# Side-chain changes in a nanobody against Dscam2

The starting design is a 125-residue nanobody (VHH) modelled against Down syndrome cell adhesion molecule-like protein Dscam2 from Paraneoptera, whose sequence here may cover a single domain.

Target: MCAGASYDSQGPTFTVEPPPRVDLTNEGGAGVECSGRGNPAPRVEWHQGGGLGGLGQGEAGAGVRTVPGVRHLLDNGSLVFPPFQAAAFRQDIHWGVYRCVLSNSVGVVVSRDVAVRAGELPKAQGDMS

Starting design: QVQLVESGGGSVQAGGSLRLSCAASGSTSSIFAMGWFRQAPGKEREGVAALIIELGSSYYANSVKGRFTVSLDNAKNTVYLQMNSLKPEDTALYYCAAKRSTGGNLFNPEGYDYWGQGTQVTVSA

The two are predicted to dock like this:
Amino acid sequence: MCAGASYDSQGPTFTVEPPPRVDLTNEGGAGVECSGRGNPAPRVEWHQGGGLGGLGQGEAGAGVRTVPGVRHLLDNGSLVFPPFQAAAFRQDIHWGVYRCVLSNSVGVVVSRDVAVRAGELPKAQGDMS
Amino acid sequence: QVQLVESGGGSVQAGGSLRLSCAASGSTSSIFAMGWFRQAPGKEREGVAALIIELGSSYYANSVKGRFTVSLDNAKNTVYLQMNSLKPEDTALYYCAAKRSTGGNLFNPEGYDYWGQGTQVTVSA
């Protein structure tokens, strides 16, 4: 039979699944790792909560994107929230639920919910700068 | 594995300047961030400045903002800490550190995998 029985296509599985909670501080920020394996090697995307849990296959524009200085997607699939001044706090970004999504031609897996929480909820400061 | 060698420490009077260097060698392509930390006698090691390599962005502790600048020379694989307007409270042993993991806080020393041996900075009144 086929000699490739040991080289099966494989849907994604997590190598590093993100933790259920990520605590941010404005001085230190936070980073969140997500990685996996599969055949072919899976693509890593991040999605923000409030949507339906199901990501259909192949949906365009499905992942969150970099917001410079606030939230960065790295080439390795990690999501990084750099240190920020309190005036730059974004409640829609720094206080929410995220999920990491791994996908390849064989399948899709979704991580547990990742609650990203800043240490406090700042009020509007009136600073226009 | 990554090796870090600091240099540039010394003694200066308050208001003076120093530039610290941290030469990195080894498998540096896996490094997420470079950090500068300091430890004064009887105190815990504290973060001073950090640079996220992929983003090219730098971050500072509040006590040094506006006075210290971190930069990277890719050709020399060297990170610098320019320290201006030095104060006696800046007196400490300064460490360069490298972080592979993208998880956690940039100023938490426990998240850093590789450390230099430290270089002394002494600021007299």
């Amino acid at each position: 039979m086929c000699a490739g029985a040991s080289y099966d296509s494989q849907g994604p599985t997590f190598t590093v699944e993100p933790p259920p909670r990520v605590d941010l501080t404005n001085e230190g920020g936070a980073g969140v790792e997500c990685s996996g394996r599969g055949n072919p090697a899976p693509r890593v995307e991040w999605h923000q909560g409030g949507g339906l849990g199901g990501l259909g296959q192949g949906e365009a524009g499905a992942g969150v994107r970099t917001v410079p200085g606030v939230r960065h997607l790295l080439d390795n699939g990690s999501l990084v929230f750099p240190p920020f001044q309190a005036a730059a706090f974004r409640q829609d970004i720094h206080w929410g639920v995220y999920r990491c999504v791994l996908s390849n031609s064989v399948g899709v897996v979704v991580s547990r919910d990742v609650a990203v929480r800043a240490g406090e909820l700042p009020k509007a400061q009136g600073d226009m700068s | 594995q990554v090796q870090l060698v600091e240099s540039g420490g010394g003694s200066v009077q308050a208001g003076g300047s120093l530039r610290l260097s941290c030469a990195a060698s080894g498998s540096t392509s896996s490094i997420f961030a470079m950090g500068w930390f300091r430890q004064a006698p009887g105190k815990e090691r504290e973060g001073v400045a950090a640079l996220i390599i992929e983003l090219g962005s730098s971050y500072y502790a509040n006590s040094v903002k506006g006075r210290f600048t971190v930069s990277l020379d890719n050709a020399k694989n060297t990170v610098y800490l320019q320290m201006n307007s030095l104060k006696p409270e800046d007196t400490a042993l300064y460490y360069c550190a490298a972080k592979r993991s993208t998880g956690g806080n940039l100023f938490n020393p426990e998240g850093y995998d590789y450390w230099g041996q430290g270089t002394q900075v002494t600021v007299s009144a």

Numbering is sequential along each chain, with no antibody scheme applied. All structures and outcomes come from computation, and none from experiment.

The binder engages through all three CDRs. In CDR1, Phe32 lies against the target's Leu74 and Val80. In CDR2, Glu54 meets target Leu74 and Asp75, Leu55 meets His72 and Leu74, and Tyr59 rests on Pro82 and Pro83. CDR3, from Ser101 to Phe107, follows the target segment between Thr25 and Glu33, making both backbone and side-chain hydrogen bonds. Each trial modifies the baseline, the best design so far.

## 1. F32D + G104Y

F32D + G104Y ranks far worse than the starting design, and the variant cannot be placed reliably on the target. Binder Phe32 covers target Leu74 and Val80, a nonpolar surface poorly suited to aspartate. Binder Gly104 forms a main-chain hydrogen bond with target Gly31, where a tyrosine may not fit. Either change could be responsible, and neither is kept.

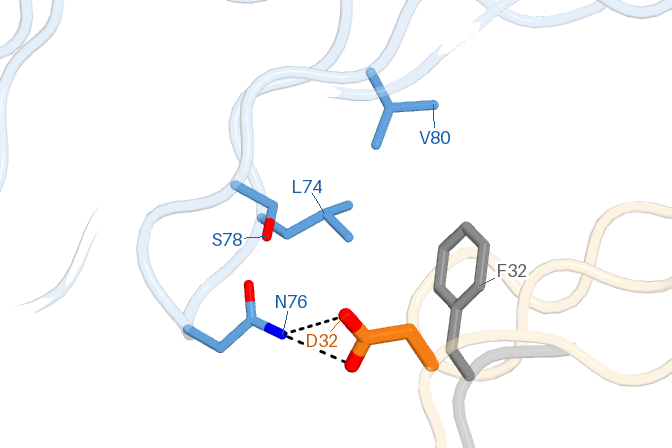
F32D near target Leu74, Asn76, Ser78 and Val80, with the old side chain gray, the new one orange and target residues blue. Here and below, any dashes link polar atoms that lie close in one sampled model; the text follows the consensus of the predictions, so the two can differ.

## 2. G103R

G103R is predicted to stabilize the complex. In CDR3, Gly103 only grazes target Gly31 and Glu33, whereas Arg103 lies along Glu33 and forms a salt bridge with it. This charge pairing apparently outweighs the loss of the hydrogen bond from binder Asn105 to target Thr25. The variant becomes the baseline.

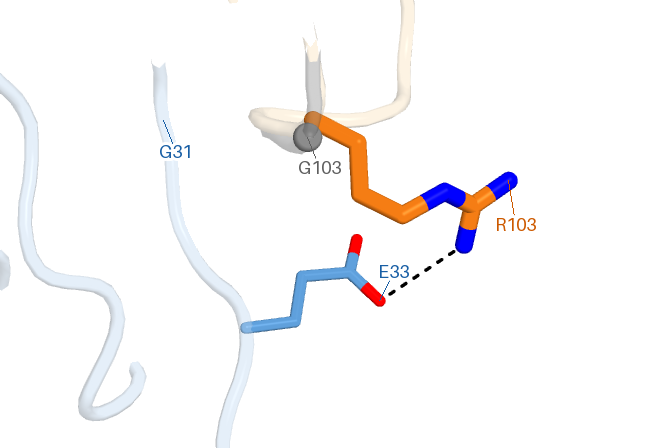
G103R beside target Gly31 and Glu33.

## 3. N105L

With N105L, the modelled interaction gets weaker. Binder Asn105 sits against target Gly28, and leucine keeps that contact while also reaching Ala30. The added contact does not explain the decline, although a small polar residue may simply suit this backbone-rich surface better. Asn105 stays.

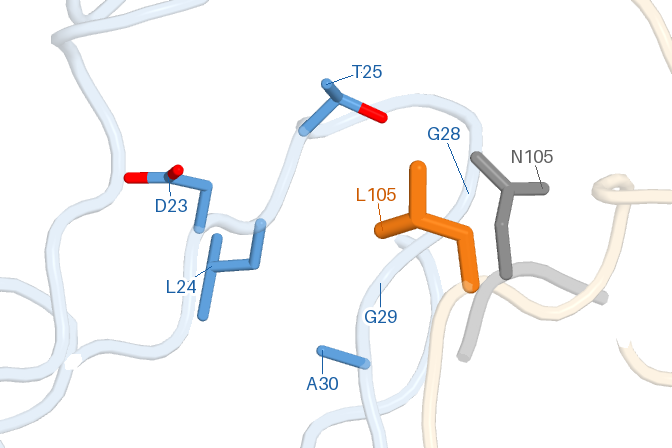
N105L with target Asp23, Leu24, Thr25, Gly28, Gly29 and Ala30.

## 4. E54W + Y59V

The calculation strongly disfavors E54W + Y59V and finds no dependable binding arrangement. In the baseline's CDR2, Glu54 touches target Leu74 and hydrogen-bonds to the Asp75 backbone, while Tyr59 covers target Pro82 and Pro83. Tryptophan may be too bulky for the first site, and valine too short to replace an aromatic ring against prolines. Their effects cannot be separated, and both are dropped.

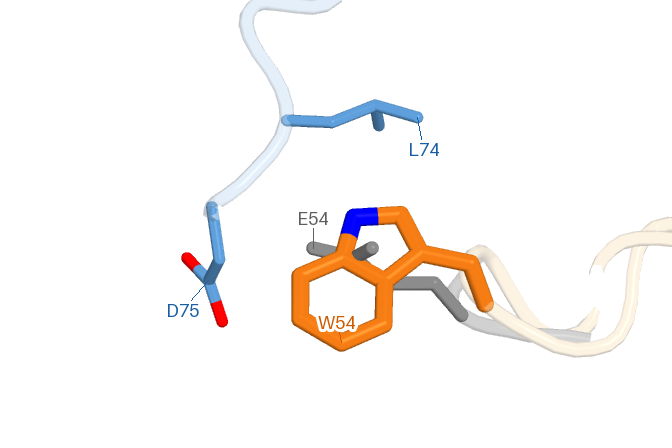
E54W near target Leu74 and Asp75, with the variant laid onto the earlier design's pose.

## 5. S101R + F107M

S101R + F107M is expected to reduce affinity. Binder Ser101 hydrogen-bonds to target Glu33, but Arg101 hardly reaches it, and the salt bridge from binder Arg103 disappears too. Met107 retains the contact of Phe107 with target Glu27 and adds Gly28, and binder Asn105 regains its bond to Thr25. The losses around Glu33 plausibly dominate, though neither change is isolated. The baseline stands.

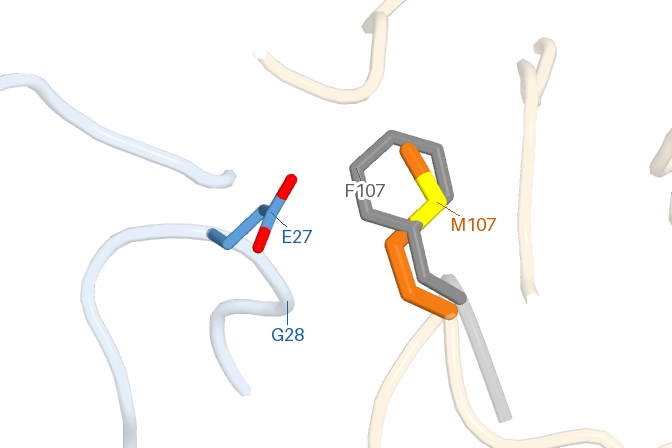
F107M beside target Glu27 and Gly28.

## 6. E54R + F107R

The pair E54R + F107R ranks worse. Binder Arg54 turns a like-charge approach to target Asp75 into a salt bridge, but gives up the backbone hydrogen bond and the Leu74 contact of Glu54. Arg107 only brushes target Glu27 and Gly28, where Phe107 lies firmly against Glu27. Binder Thr102 gains contact with target Val80. Complementary charge seemingly fails to repay the lost fit, and the pair is not kept.

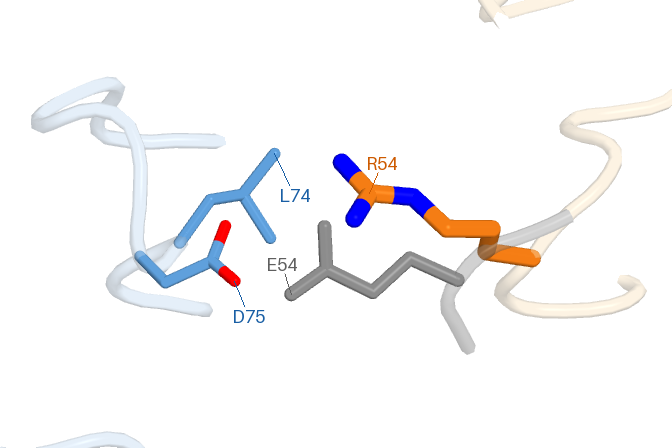
E54R beside target Leu74 and Asp75.

## 7. L55Q

L55Q is predicted to destabilize the complex greatly, leaving its geometry uncertain. Binder Leu55 rests against target His72, at the edge of the nonpolar patch containing Leu74. Glutamine puts a polar amide there, probably without partners to compensate for shedding water. Leucine is retained.

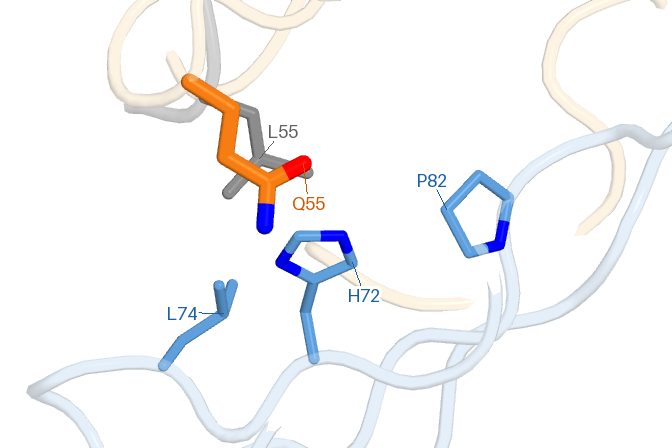
L55Q near target His72, Leu74 and Pro82, with the variant laid onto the earlier design's pose.

## 8. L55Q + Y59M

Combined, L55Q + Y59M ranks far worse, again without a trustworthy model of the complex. Besides replacing the leucine against target His72, it swaps the ring on target Pro82 and Pro83 for a flexible chain. Since L55Q alone has a similar effect, this shows only that Met59 does not rescue it. Neither change carries forward.

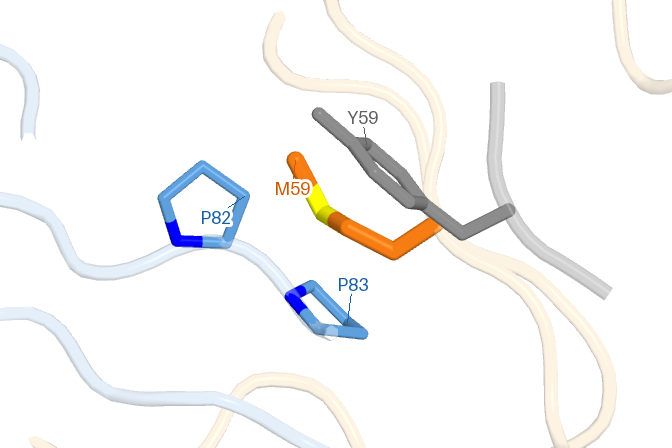
Y59M near target Pro82 and Pro83.

## 9. F107Y

The calculation disfavors F107Y. Both rings lie against target Glu27, and the added hydroxyl gains no hydrogen bond to the target. An unpaired polar group could carry a cost, but the contacts reveal no clear cause. The binder keeps Phe107.

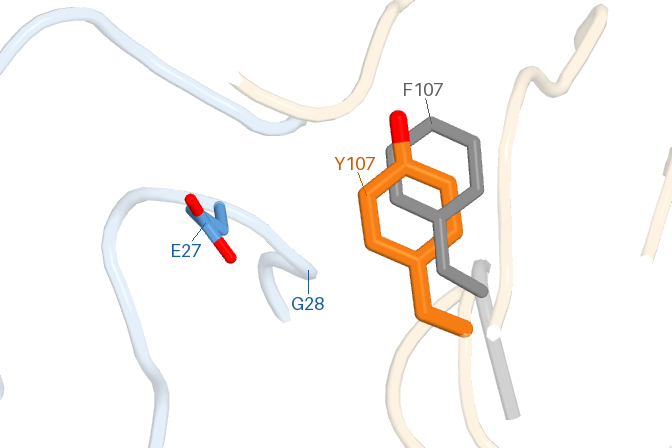
F107Y beside target Glu27 and Gly28.

## 10. L55F + N105Q

L55F + N105Q weakens the modelled interaction. Binder Phe55 extends beyond target His72 to Leu74 and Val80. Binder Gln105 keeps the Gly28 contact and adds a hydrogen bond to the target's Asp23 backbone. However, binder Glu54 loses its bond to the Asp75 backbone, perhaps because the larger neighboring ring shifts CDR2. The cost cannot be assigned to either change, and both are discarded.

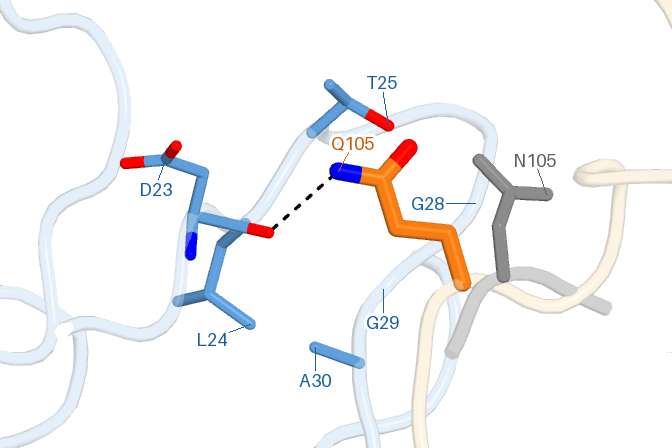
N105Q with target Asp23, Leu24, Thr25, Gly28, Gly29 and Ala30.

## 11. G104L

A large drop in affinity is predicted for G104L, and the binder has no well-defined placement. Binder Gly104 pairs with the backbone of target Gly31. Together with the tyrosine variant in trial 1, this suggests that the position lacks room for a large side chain or needs a backbone conformation suited to glycine. Gly104 stays.

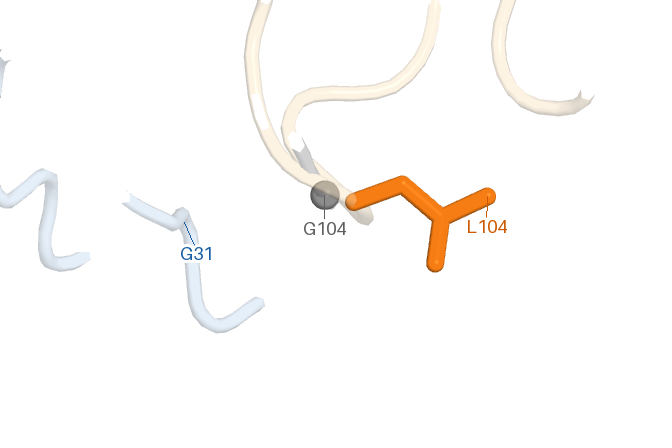
G104L beside target Gly31.

## 12. L55I

L55I ranks better. Binder Ile55 lies against target His72 just as leucine does, so the contacts leave the gain unexplained. Isoleucine preserves size and hydrophobicity while branching nearer the backbone, which may subtly alter the fit. This variant is the new baseline.

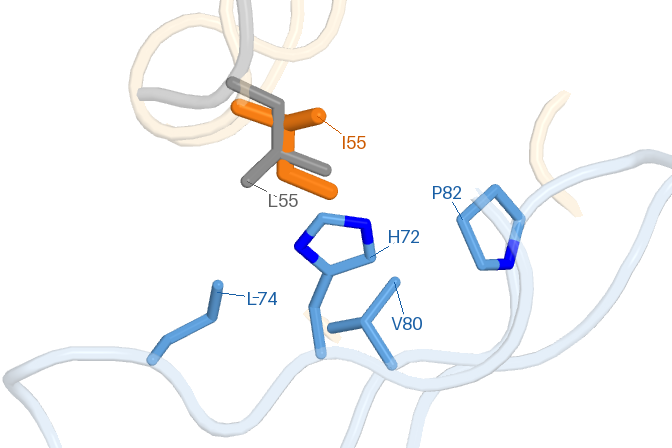
L55I with target His72, Leu74, Val80 and Pro82.

## 13. T102D

T102D is strongly disfavored by the calculation, which cannot settle on a credible complex. Binder Thr102 hydrogen-bonds to target Glu33 through its backbone, and both touches and hydrogen-bonds to target Ser78. Aspartate removes the branched shape and brings negative charge close to Glu33 and the nonpolar Leu74 and Val80, a likely mismatch. The change is not kept.

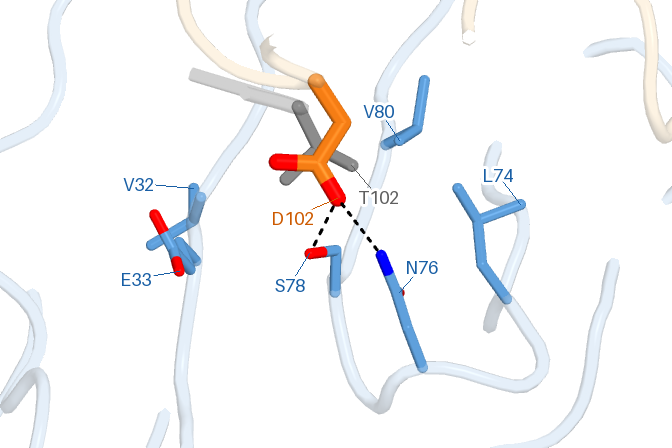
T102D among target Val32, Glu33, Leu74, Asn76, Ser78 and Val80.

## 14. T102V + R103N

T102V + R103N is expected to enhance affinity. Binder Val102 loses the hydrogen bonds of threonine to Ser78 and Glu33, but forms a main-chain bond with target Gly31 and nestles against Gly31, Val32, Glu33 and Ser78. Binder Asn103 trades the salt bridge for a hydrogen bond to the Glu33 backbone, and Ser101 loses its bond to Glu33. Closer nonpolar fit and backbone bonding may outweigh these losses, though neither change can be credited alone. Both enter the baseline.

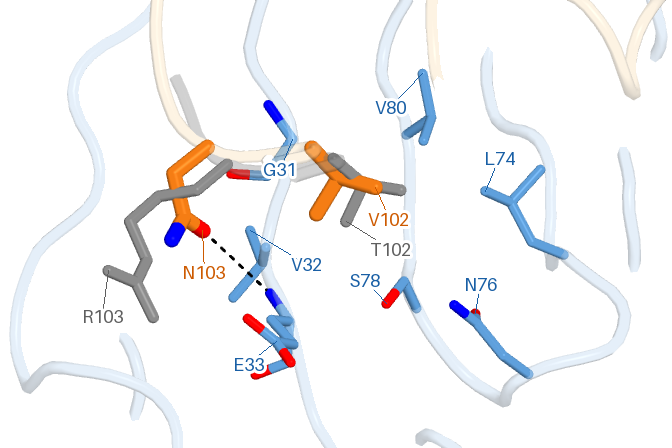
T102V + R103N among target Gly31, Val32, Glu33, Leu74, Asn76, Ser78 and Val80.

## 15. I55L

The reversion I55L ranks about the same. In this background, either binder residue contacts target His72 and Leu74. The advantage of isoleucine in trial 12 may therefore depend on the rest of the interface. The baseline keeps Ile55.

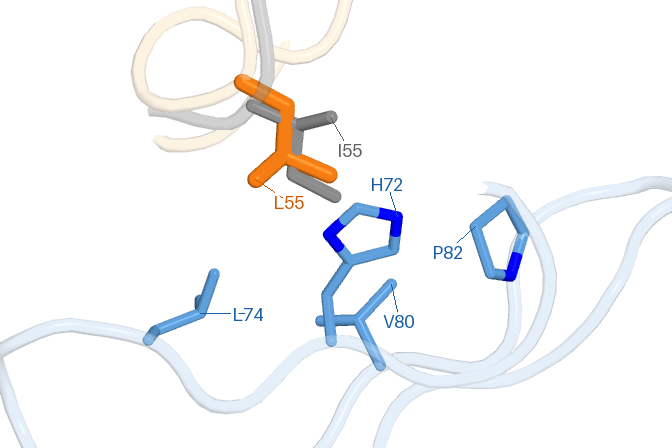
I55L with target His72, Leu74, Val80 and Pro82.

## The resulting design

The best design comes from trial 14 and carries L55I + T102V + G103N relative to the start. It ranks far better than the starting design, and its interface is predicted with confidence.

Final design: QVQLVESGGGSVQAGGSLRLSCAASGSTSSIFAMGWFRQAPGKEREGVAALIIEIGSSYYANSVKGRFTVSLDNAKNTVYLQMNSLKPEDTALYYCAAKRSVNGNLFNPEGYDYWGQGTQVTVSA

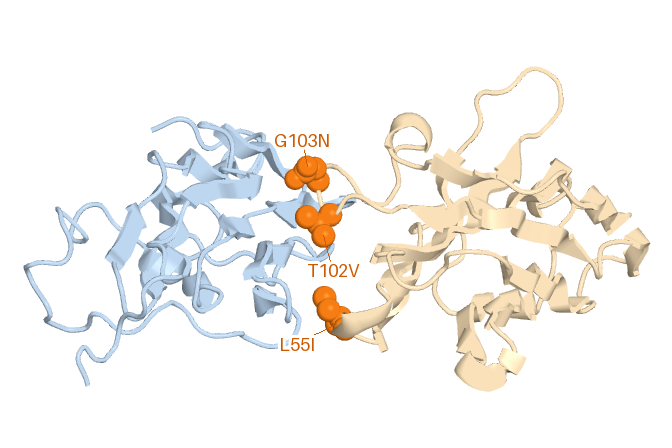
The whole final complex, with the target pale blue, the binder pale orange and side chains that differ from the start as orange spheres.

## What the target wants from a binder

The predictions favor nonpolar cover over the target's His72, Leu74 and Val80, supplied by binder Phe32 and isoleucine or leucine at position 55. Binder Tyr59 covers the target's Pro82 and Pro83, and Glu54 bonds to the Asp75 backbone despite their like charges. Phe32, Glu54 and Tyr59 are changed only in pairs, so their individual requirements remain uncertain.

Along target Gly28 to Glu33, the predictions favor a close-fitting CDR3 with backbone hydrogen bonds. This means a small, branched, uncharged residue at 102, a partner for Glu33 at 103, and glycine at 104. Arginine at 103 improves on glycine, but the best combination is Val102 with Asn103. Binder Asn105 and Leu106 sit at target Gly28, the untested leucine also reaching Pro83, and Phe107 lies against Glu27.

The predictions argue most strongly against glutamine at 55, aspartate at 102 and bulk at 104, and also against leucine at 105 and tyrosine at 107. Extra contacts or arginines near acidic target residues do not assure a gain, particularly when existing contacts are lost.